Target, a PPOX class probable FMN-dependent enzyme from Thermomonosporaceae: MAGESLSDYEHDAVDSVERLREVYGEPNRLVIDKVADRLDATTARFVAASSLVIVGSQGADGRLDVSPRGGPPGFVRVLGERLLAMPDAKGNRRLDTLRNVAETGRVGMLFLVPGRPDTIRVNGRALISMRPELLERMPTEGGRPNAVLLVEPREVFMHCPRALNFSGAWKPEEWLAPGAAPSGGEMLAARMAELGRDLTAAHAEP

Starting binder, a 114-residue nanobody (VHH): QVQLVESGGGLVQAGGSLRLSCAASGSLSNVIGAGWYRQAPGKQRELVAAIFLEGFIMYADSVKGRFTLSRDNAKNTVYLQMNSLKPEDTAVYYCNVATRREYWGQGTQVTVSS

The predicted pose of the binder on its target:
């Protein structure tokens, strides 16, 4: 049984910023002025403390990707007030983020420090580098990276901690019991069954 | 145990100079950054200067061109050279080293008279 669809809501959708401003008003001066075009010492310090980053990217055809990246604190290196470097951890060779950056040179990043409700958004331009000297400087826990994502910040600002506070993300006592949500393995198995495929073939991935 | 010991603070006239030192008394591993903070009476503590893992150094805008952070790896020590001091620089200065844990010195008072 199909549920509702997006098309059910198109006839009266809000389709202009002007209409949104009629409801929300204008942002105050602080909200506008908090956005910087580079890292300052405090935002750079926050990036250097981060062990978890959500990365958004867009391909040339407009297709979006969002994926998490993680490592020990400081795995995203601060090379300058206008330059960050994130070594690419080895994964399943899907390459959605790297492909998008190769095509458009654009990335959005949301930096998290586990245990802290504050976050920093960094949006900007990006390049993929495979320069040997750079790869040697930036080992990951999985060894030498295959590539480094270089990011030139264009917008840098802190976010209100509301989402992390409301979600209880850093409060283990508020988390669901382990079995309350399906595991990744369960979801993969269900998808393979839908396709009529053997889960063993899916596990042949490196 | 690691202890950070600051020294070099004191009283100086406006336009003068001071050099702060911060020495670590034990071994530090997995250092992701180090730097100096300051706190004036009635104000929030603010970052003054930081050195990052790759060796890049950043300064607060209020001290750029006047303060210089450096380090001596052989002595496990970082320095903050403070030139052209202003009364607004009066504060307690704290050394900070970040690993998976955060280490703070006890603070050293800097007072700049007009």

The site spans a target helix carrying A41, T42, A44, R45 and A48, a loop around P73, and a strand running from R77 to G80. The binder's CDR2 covers much of it: F52 sits against both helix and strand, and E54 pairs with the target's R77 and R137. CDR1 reaches the target's P73, CDR3 meets P73 and R45, and framework L47 rests on the helix. Numbering is sequential along each chain and follows no antibody scheme. All structures and outcomes here are computed predictions, untested by experiment.

Round 1 changes the binder's I to A at position 32 in CDR1 and F to V at position 56 in CDR2. For this variant, the interface is predicted to bind better. A32 keeps the contact with target P73 and adds A48, while V56 stays on target L79 and G80 but lets go of E81. Binder M58 also gains target A44. Smaller side chains may let the loops settle closer, though neither substitution can be credited alone. Both are carried forward.

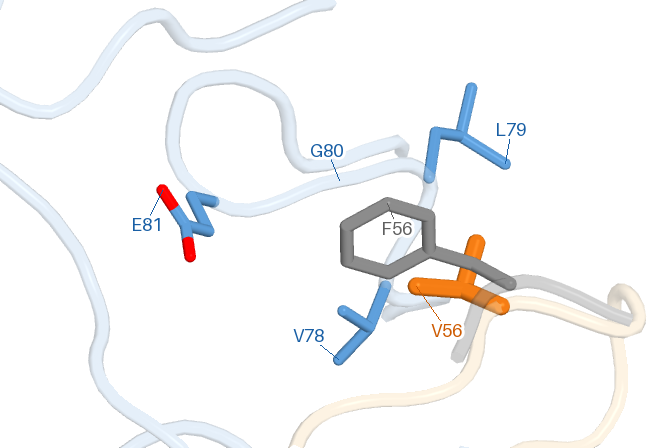
F to V at position 56, with the old side chain in gray, the new one in orange, and target V78, L79, G80 and E81 in blue. Each close-up shows one of several predicted models, with close polar atoms joined by dashes; the description keeps to bonds found in a majority of the models.

Round 2 combines M to N at position 58 in CDR2 with R to L at position 100 in CDR3. The predicted effect on binding is strongly unfavorable. M58 had lain against target L39, D40, A41, A44 and E81, and R100 had touched target P72 and formed a salt bridge with E141. The variant cannot be placed reliably, so lost packing, lost charge or both could be responsible. Neither substitution is kept.

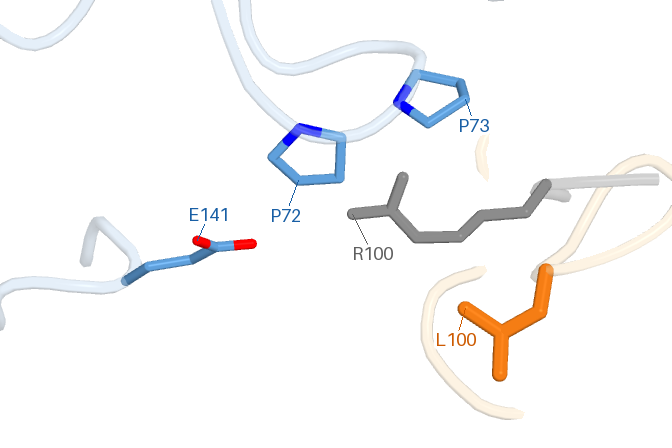
R to L at position 100, overlaid on the earlier pose beside target P72, P73 and E141.

Round 3 tries F to Y at position 52 in CDR2. This variant is predicted to be a far weaker binder than the best design so far. Phenylalanine fits against target A44, R45, A48 and V78. Tyrosine keeps the helix contacts and hydrogen bonds to the R45 backbone, but loses V78. The new bond apparently cannot pay for fitting a hydroxyl into a largely nonpolar spot.

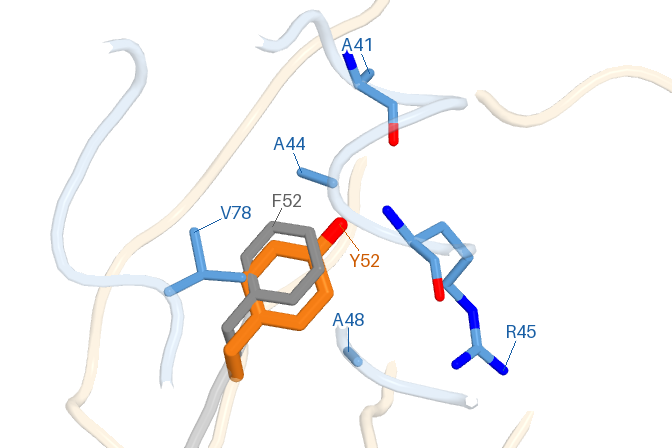
F to Y at position 52, among target A41, A44, R45, A48 and V78.

Round 4 is F to L at position 52. Once leucine is in the sequence, affinity is expected to be much lower. It reaches target A44, R45 and V78 but misses A48. Elsewhere, binder V56 loses target G80 and binder R100 loses its salt bridge to E141, although binder D61 gains one to target R38. Hydrophobicity alone seems insufficient without the size and shape of the ring.

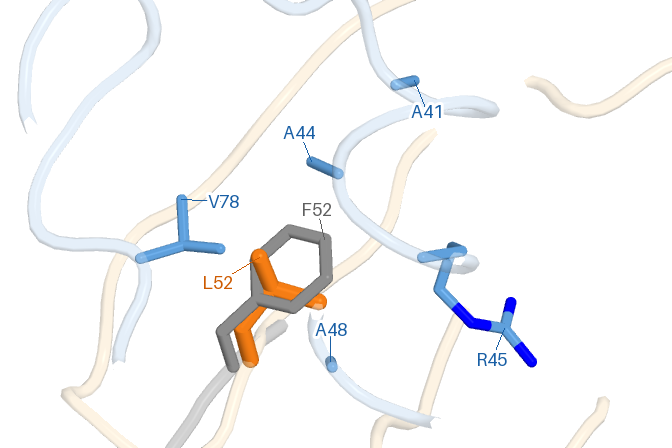
F to L at position 52, among target A41, A44, R45, A48 and V78.

Round 5 substitutes E to D at position 54 in CDR2. If tested, it should come out far behind the best design so far. Glutamate lies against target R77 and L79 and forms salt bridges with R77 and R137, whereas the aspartate variant has no dependable modelled position. The charge is unchanged, so the likely problem is reach, aspartate being one methylene shorter.

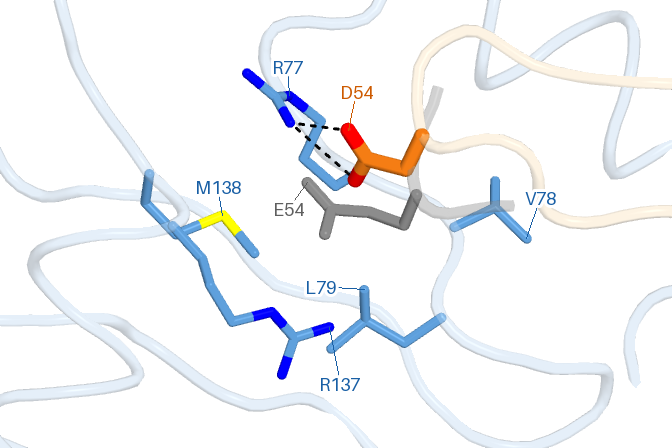
E to D at position 54, with target R77, L79 and R137.

Round 6 makes G to R at position 33 in CDR1. The modelled interaction loses a great deal of strength against the best design so far. Glycine only grazes target R45, and with arginine no convincing complex emerges. A long, positive side chain here would plausibly both crowd and repel R45.

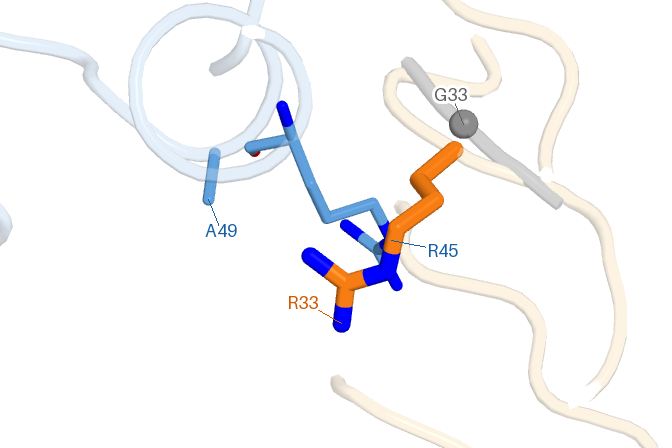
G to R at position 33, overlaid on the earlier pose near target R45 and A49.

Round 7 tries F to Q at position 52. For this variant, the interface is predicted to bind far worse. Where the ring had covered target A44, R45, A48 and V78, no trustworthy contacts can be assigned. A flexible, polar amide is probably a poor match for that surface, and F52 stays.

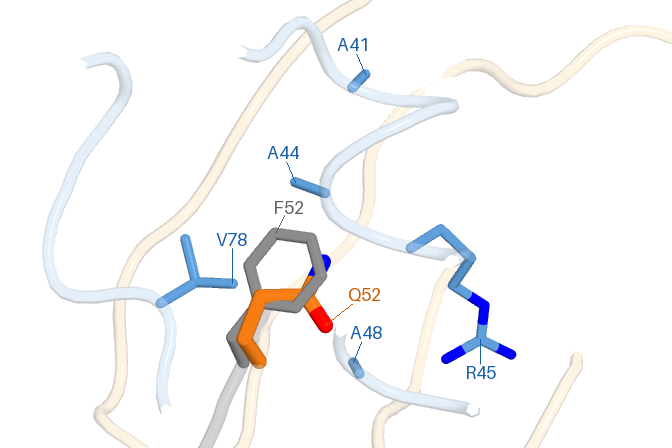
F to Q at position 52, with target A44, R45, A48 and V78.

Round 8 changes N to Y at position 96 in CDR3. The computed effect on binding is favorable. Asparagine had hydrogen bonded to target R45. Tyrosine lies against that arginine instead, and the binder's framework Y37 now touches and hydrogen bonds to it too. Aromatic rings are good partners for arginine's flat, charged end, so enclosing R45 more fully may explain the gain. Y96 is carried forward.

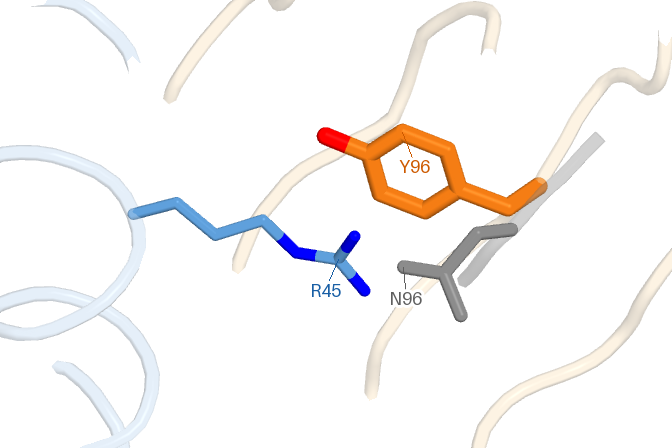
N to Y at position 96, beside target R45.

Round 9 pairs A to D at position 32 with E to D at position 102 in CDR3. This variant is predicted to be a much weaker binder than the best design so far. A32 had brushed target A48 and P73, and E102 had formed a salt bridge with target R45. The variant's placement is uncertain. A charge beside nonpolar residues or a shortened reach to R45 could each do harm, and this round cannot separate them.

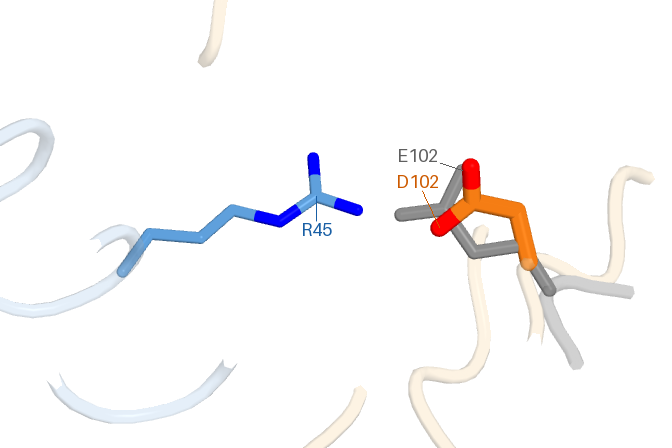
E to D at position 102, overlaid on the earlier pose beside target R45.

Round 10 is L to I at position 53 in CDR2. With isoleucine in the sequence, predicted affinity is higher. Both isomers rest on target R77, and the only other difference is that binder Y37 stops packing against target R45, so the contacts do not explain the gain. I53 is kept.

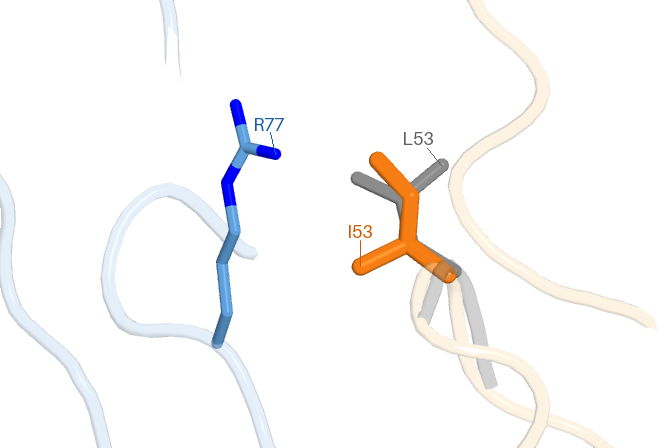
L to I at position 53, beside target R77.

Round 11 combines I to F at position 53 with V to A at position 56. If tested, the pair is expected to fall far behind the best design so far. F53 still meets target R77, while A56 holds target L79 but loses G80. Binder Y37 regains its packing on target R45. Thinner coverage of the strand or extra bulk at 53 could be the cause, and both substitutions are dropped.

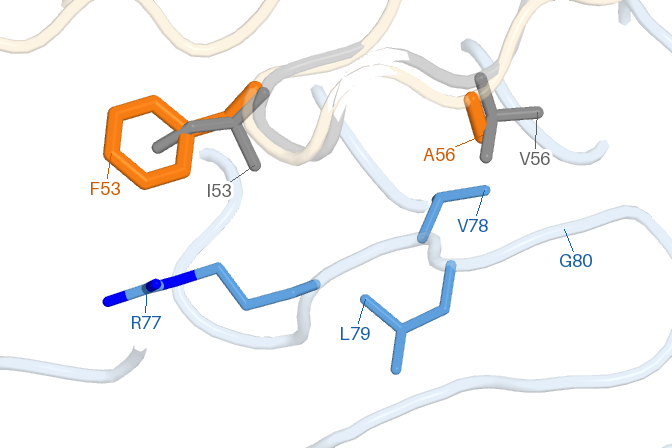
I to F at position 53 and V to A at position 56, along target R77, V78, L79 and G80.

Round 12 tries A to M at position 32. The predicted interaction loses much of its strength against the best design so far. Methionine turns a glancing contact with target P73 into a fuller one, but binder E54 no longer packs against target R77. Added bulk in CDR1 may disturb the seating of neighboring CDR2.

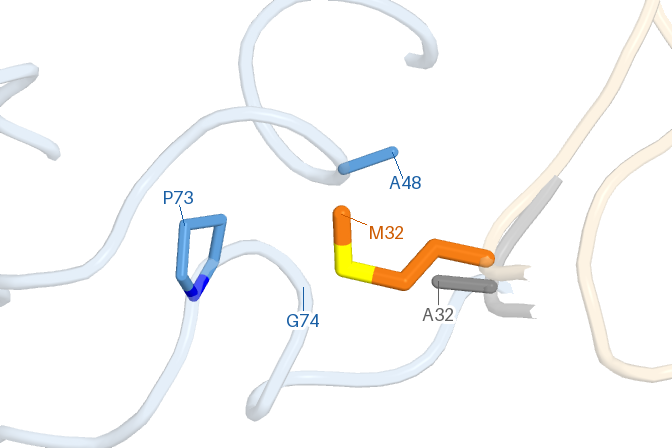
A to M at position 32, near target A48, P73 and G74.

Round 13 changes I to Y at position 53. For this variant, the modelled interface binds worse. Tyrosine touches target R77 just as isoleucine does, yet binder E54 again loses its packing on that arginine. A large ring may compete with E54 for room, which would also fit round 11.

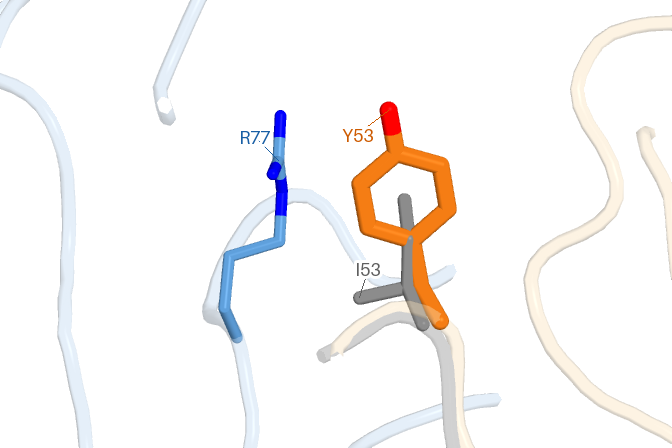
I to Y at position 53, beside target R77.

Round 14 makes M to Q at position 58. The predicted effect on binding is very unfavorable. Methionine spans target A41 and A44 on the helix and G80 and E81 at the end of the strand, while the glutamine variant finds no well-defined placement. The side chains are similar in length, which points to polarity as the likely problem.

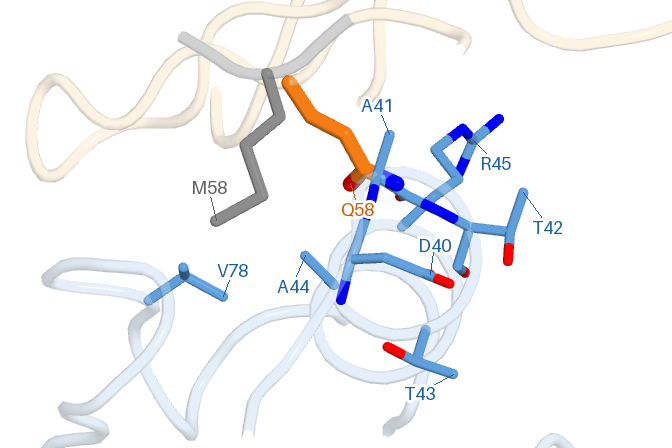
M to Q at position 58, overlaid on the earlier pose near target D40, A41, A44 and V78.

Round 15 substitutes Y to D at position 96. This variant is computed to be a weaker binder than the best design so far. Tyrosine's packing and hydrogen bond with target R45 give way to a salt bridge, but binder E102 loses its own bridge to R45. Binder A32 also gains target A48, and binder M58 trades target G80 for L39. The new acid seems merely to displace an existing partner, at the cost of the ring.

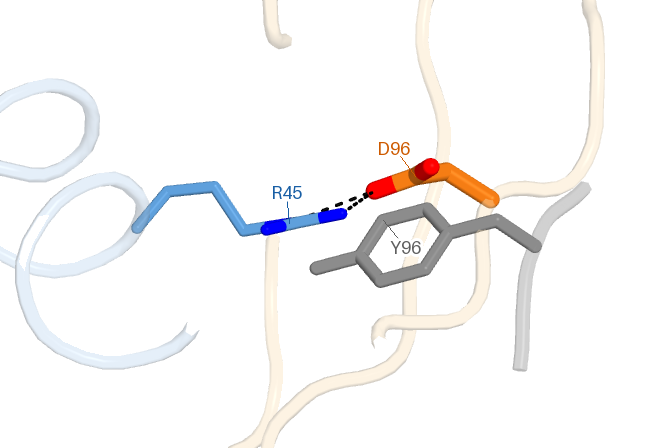
Y to D at position 96, beside target R45.

Round 16 is A to L at position 98 in CDR3. Once leucine is in place, affinity is predicted to be higher. Alanine had no consistent contact with the target. Leucine reaches target A49 and P73, and binder A32 now sits against P73 as well. The larger side chain probably covers nonpolar surface that was going unused. L98 is carried forward.

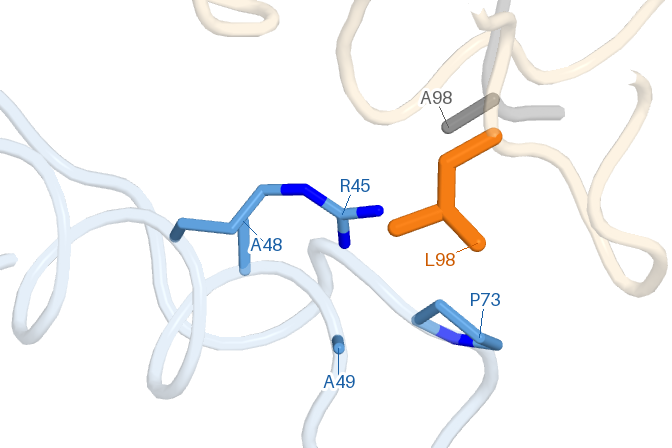
A to L at position 98, with target R45, A48, A49 and P73.

Round 17 tries M to R at position 58. If tested, it should trail the best design so far by a wide margin. Methionine's contacts with target A41, A44, G80 and E81 give way to a complex too uncertain to interpret. Despite the nearby acid, this spot appears to prefer nonpolar packing, in line with the asparagine and glutamine variants.

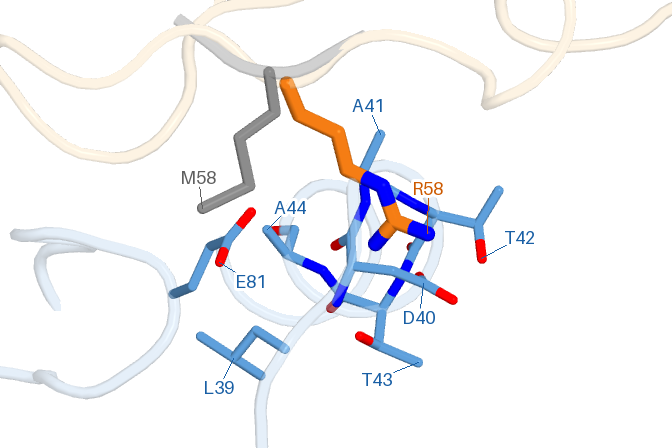
M to R at position 58, overlaid on the earlier pose near target D40, A41, A44 and E81.

Round 18 changes Y to N at position 96, restoring the starting residue. The predicted interaction keeps roughly the strength of the best design so far. Packing on target R45 is exchanged for a hydrogen bond, and binder L98 now leans on R45. Leucine may supply some of what tyrosine provided in round 8, so a substitution's value can depend on its neighbors. Y96 is retained.

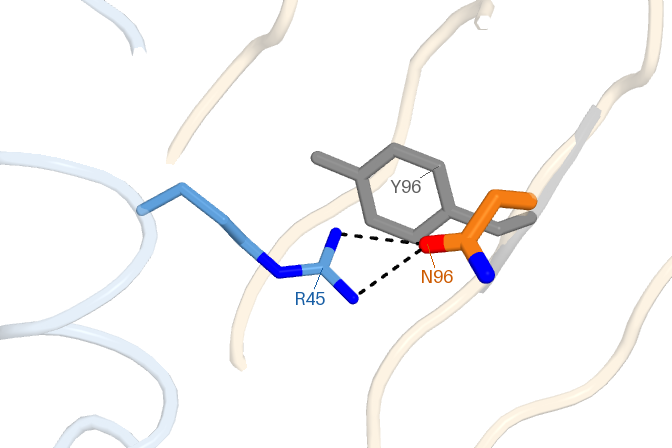
Y to N at position 96, beside target R45.

The best design overall comes from round 16 and is predicted to bind far better than the start, with a confidently modelled interface. It carries I to A at position 32, L to I at 53, F to V at 56, N to Y at 96 and A to L at 98.

Final sequence: QVQLVESGGGLVQAGGSLRLSCAASGSLSNVAGAGWYRQAPGKQRELVAAIFIEGVIMYADSVKGRFTLSRDNAKNTVYLQMNSLKPEDTAVYYCYVLTRREYWGQGTQVTVSS

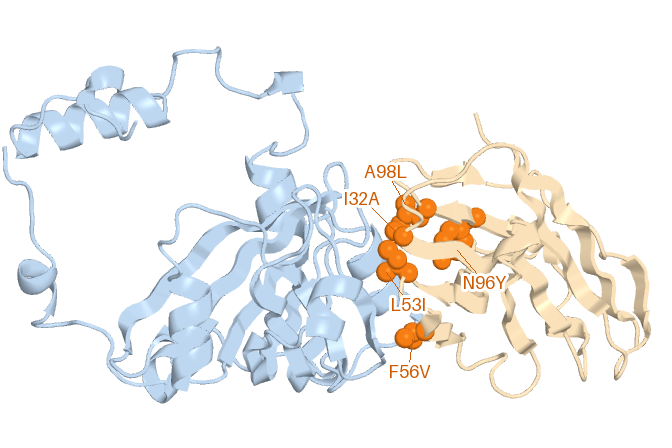
The whole final complex, with the target in pale blue, the binder in pale orange and side chains that differ from the start as orange spheres.

Against this target, the predictions favor a closely fitted nonpolar center flanked by long acidic side chains. In the binder's CDR2, that means phenylalanine at 52 against target A44, R45, A48 and V78, and methionine at 58 between helix and strand. Branched aliphatic residues suit the surrounding positions: isoleucine at 53 on target R77, valine at 56 on L79 and G80, and leucine at 98 on A49 and P73. Positions 32 and 33 do best small, although alanine at 32 and valine at 56 show their gain only as a pair.

For the target's arginines, the predictions favor glutamate at binder position 54 to reach R77 and R137, and probably glutamate at 102 for R45. Tyrosine at 96 also partners R45, with asparagine doing about as well once L98 is present. They argue against polar or charged residues at 52 and 58, even tyrosine or leucine at 52, a shorter acid at 54, bulk at 32 or 33, an aromatic ring at 53, and a competing acid at 96.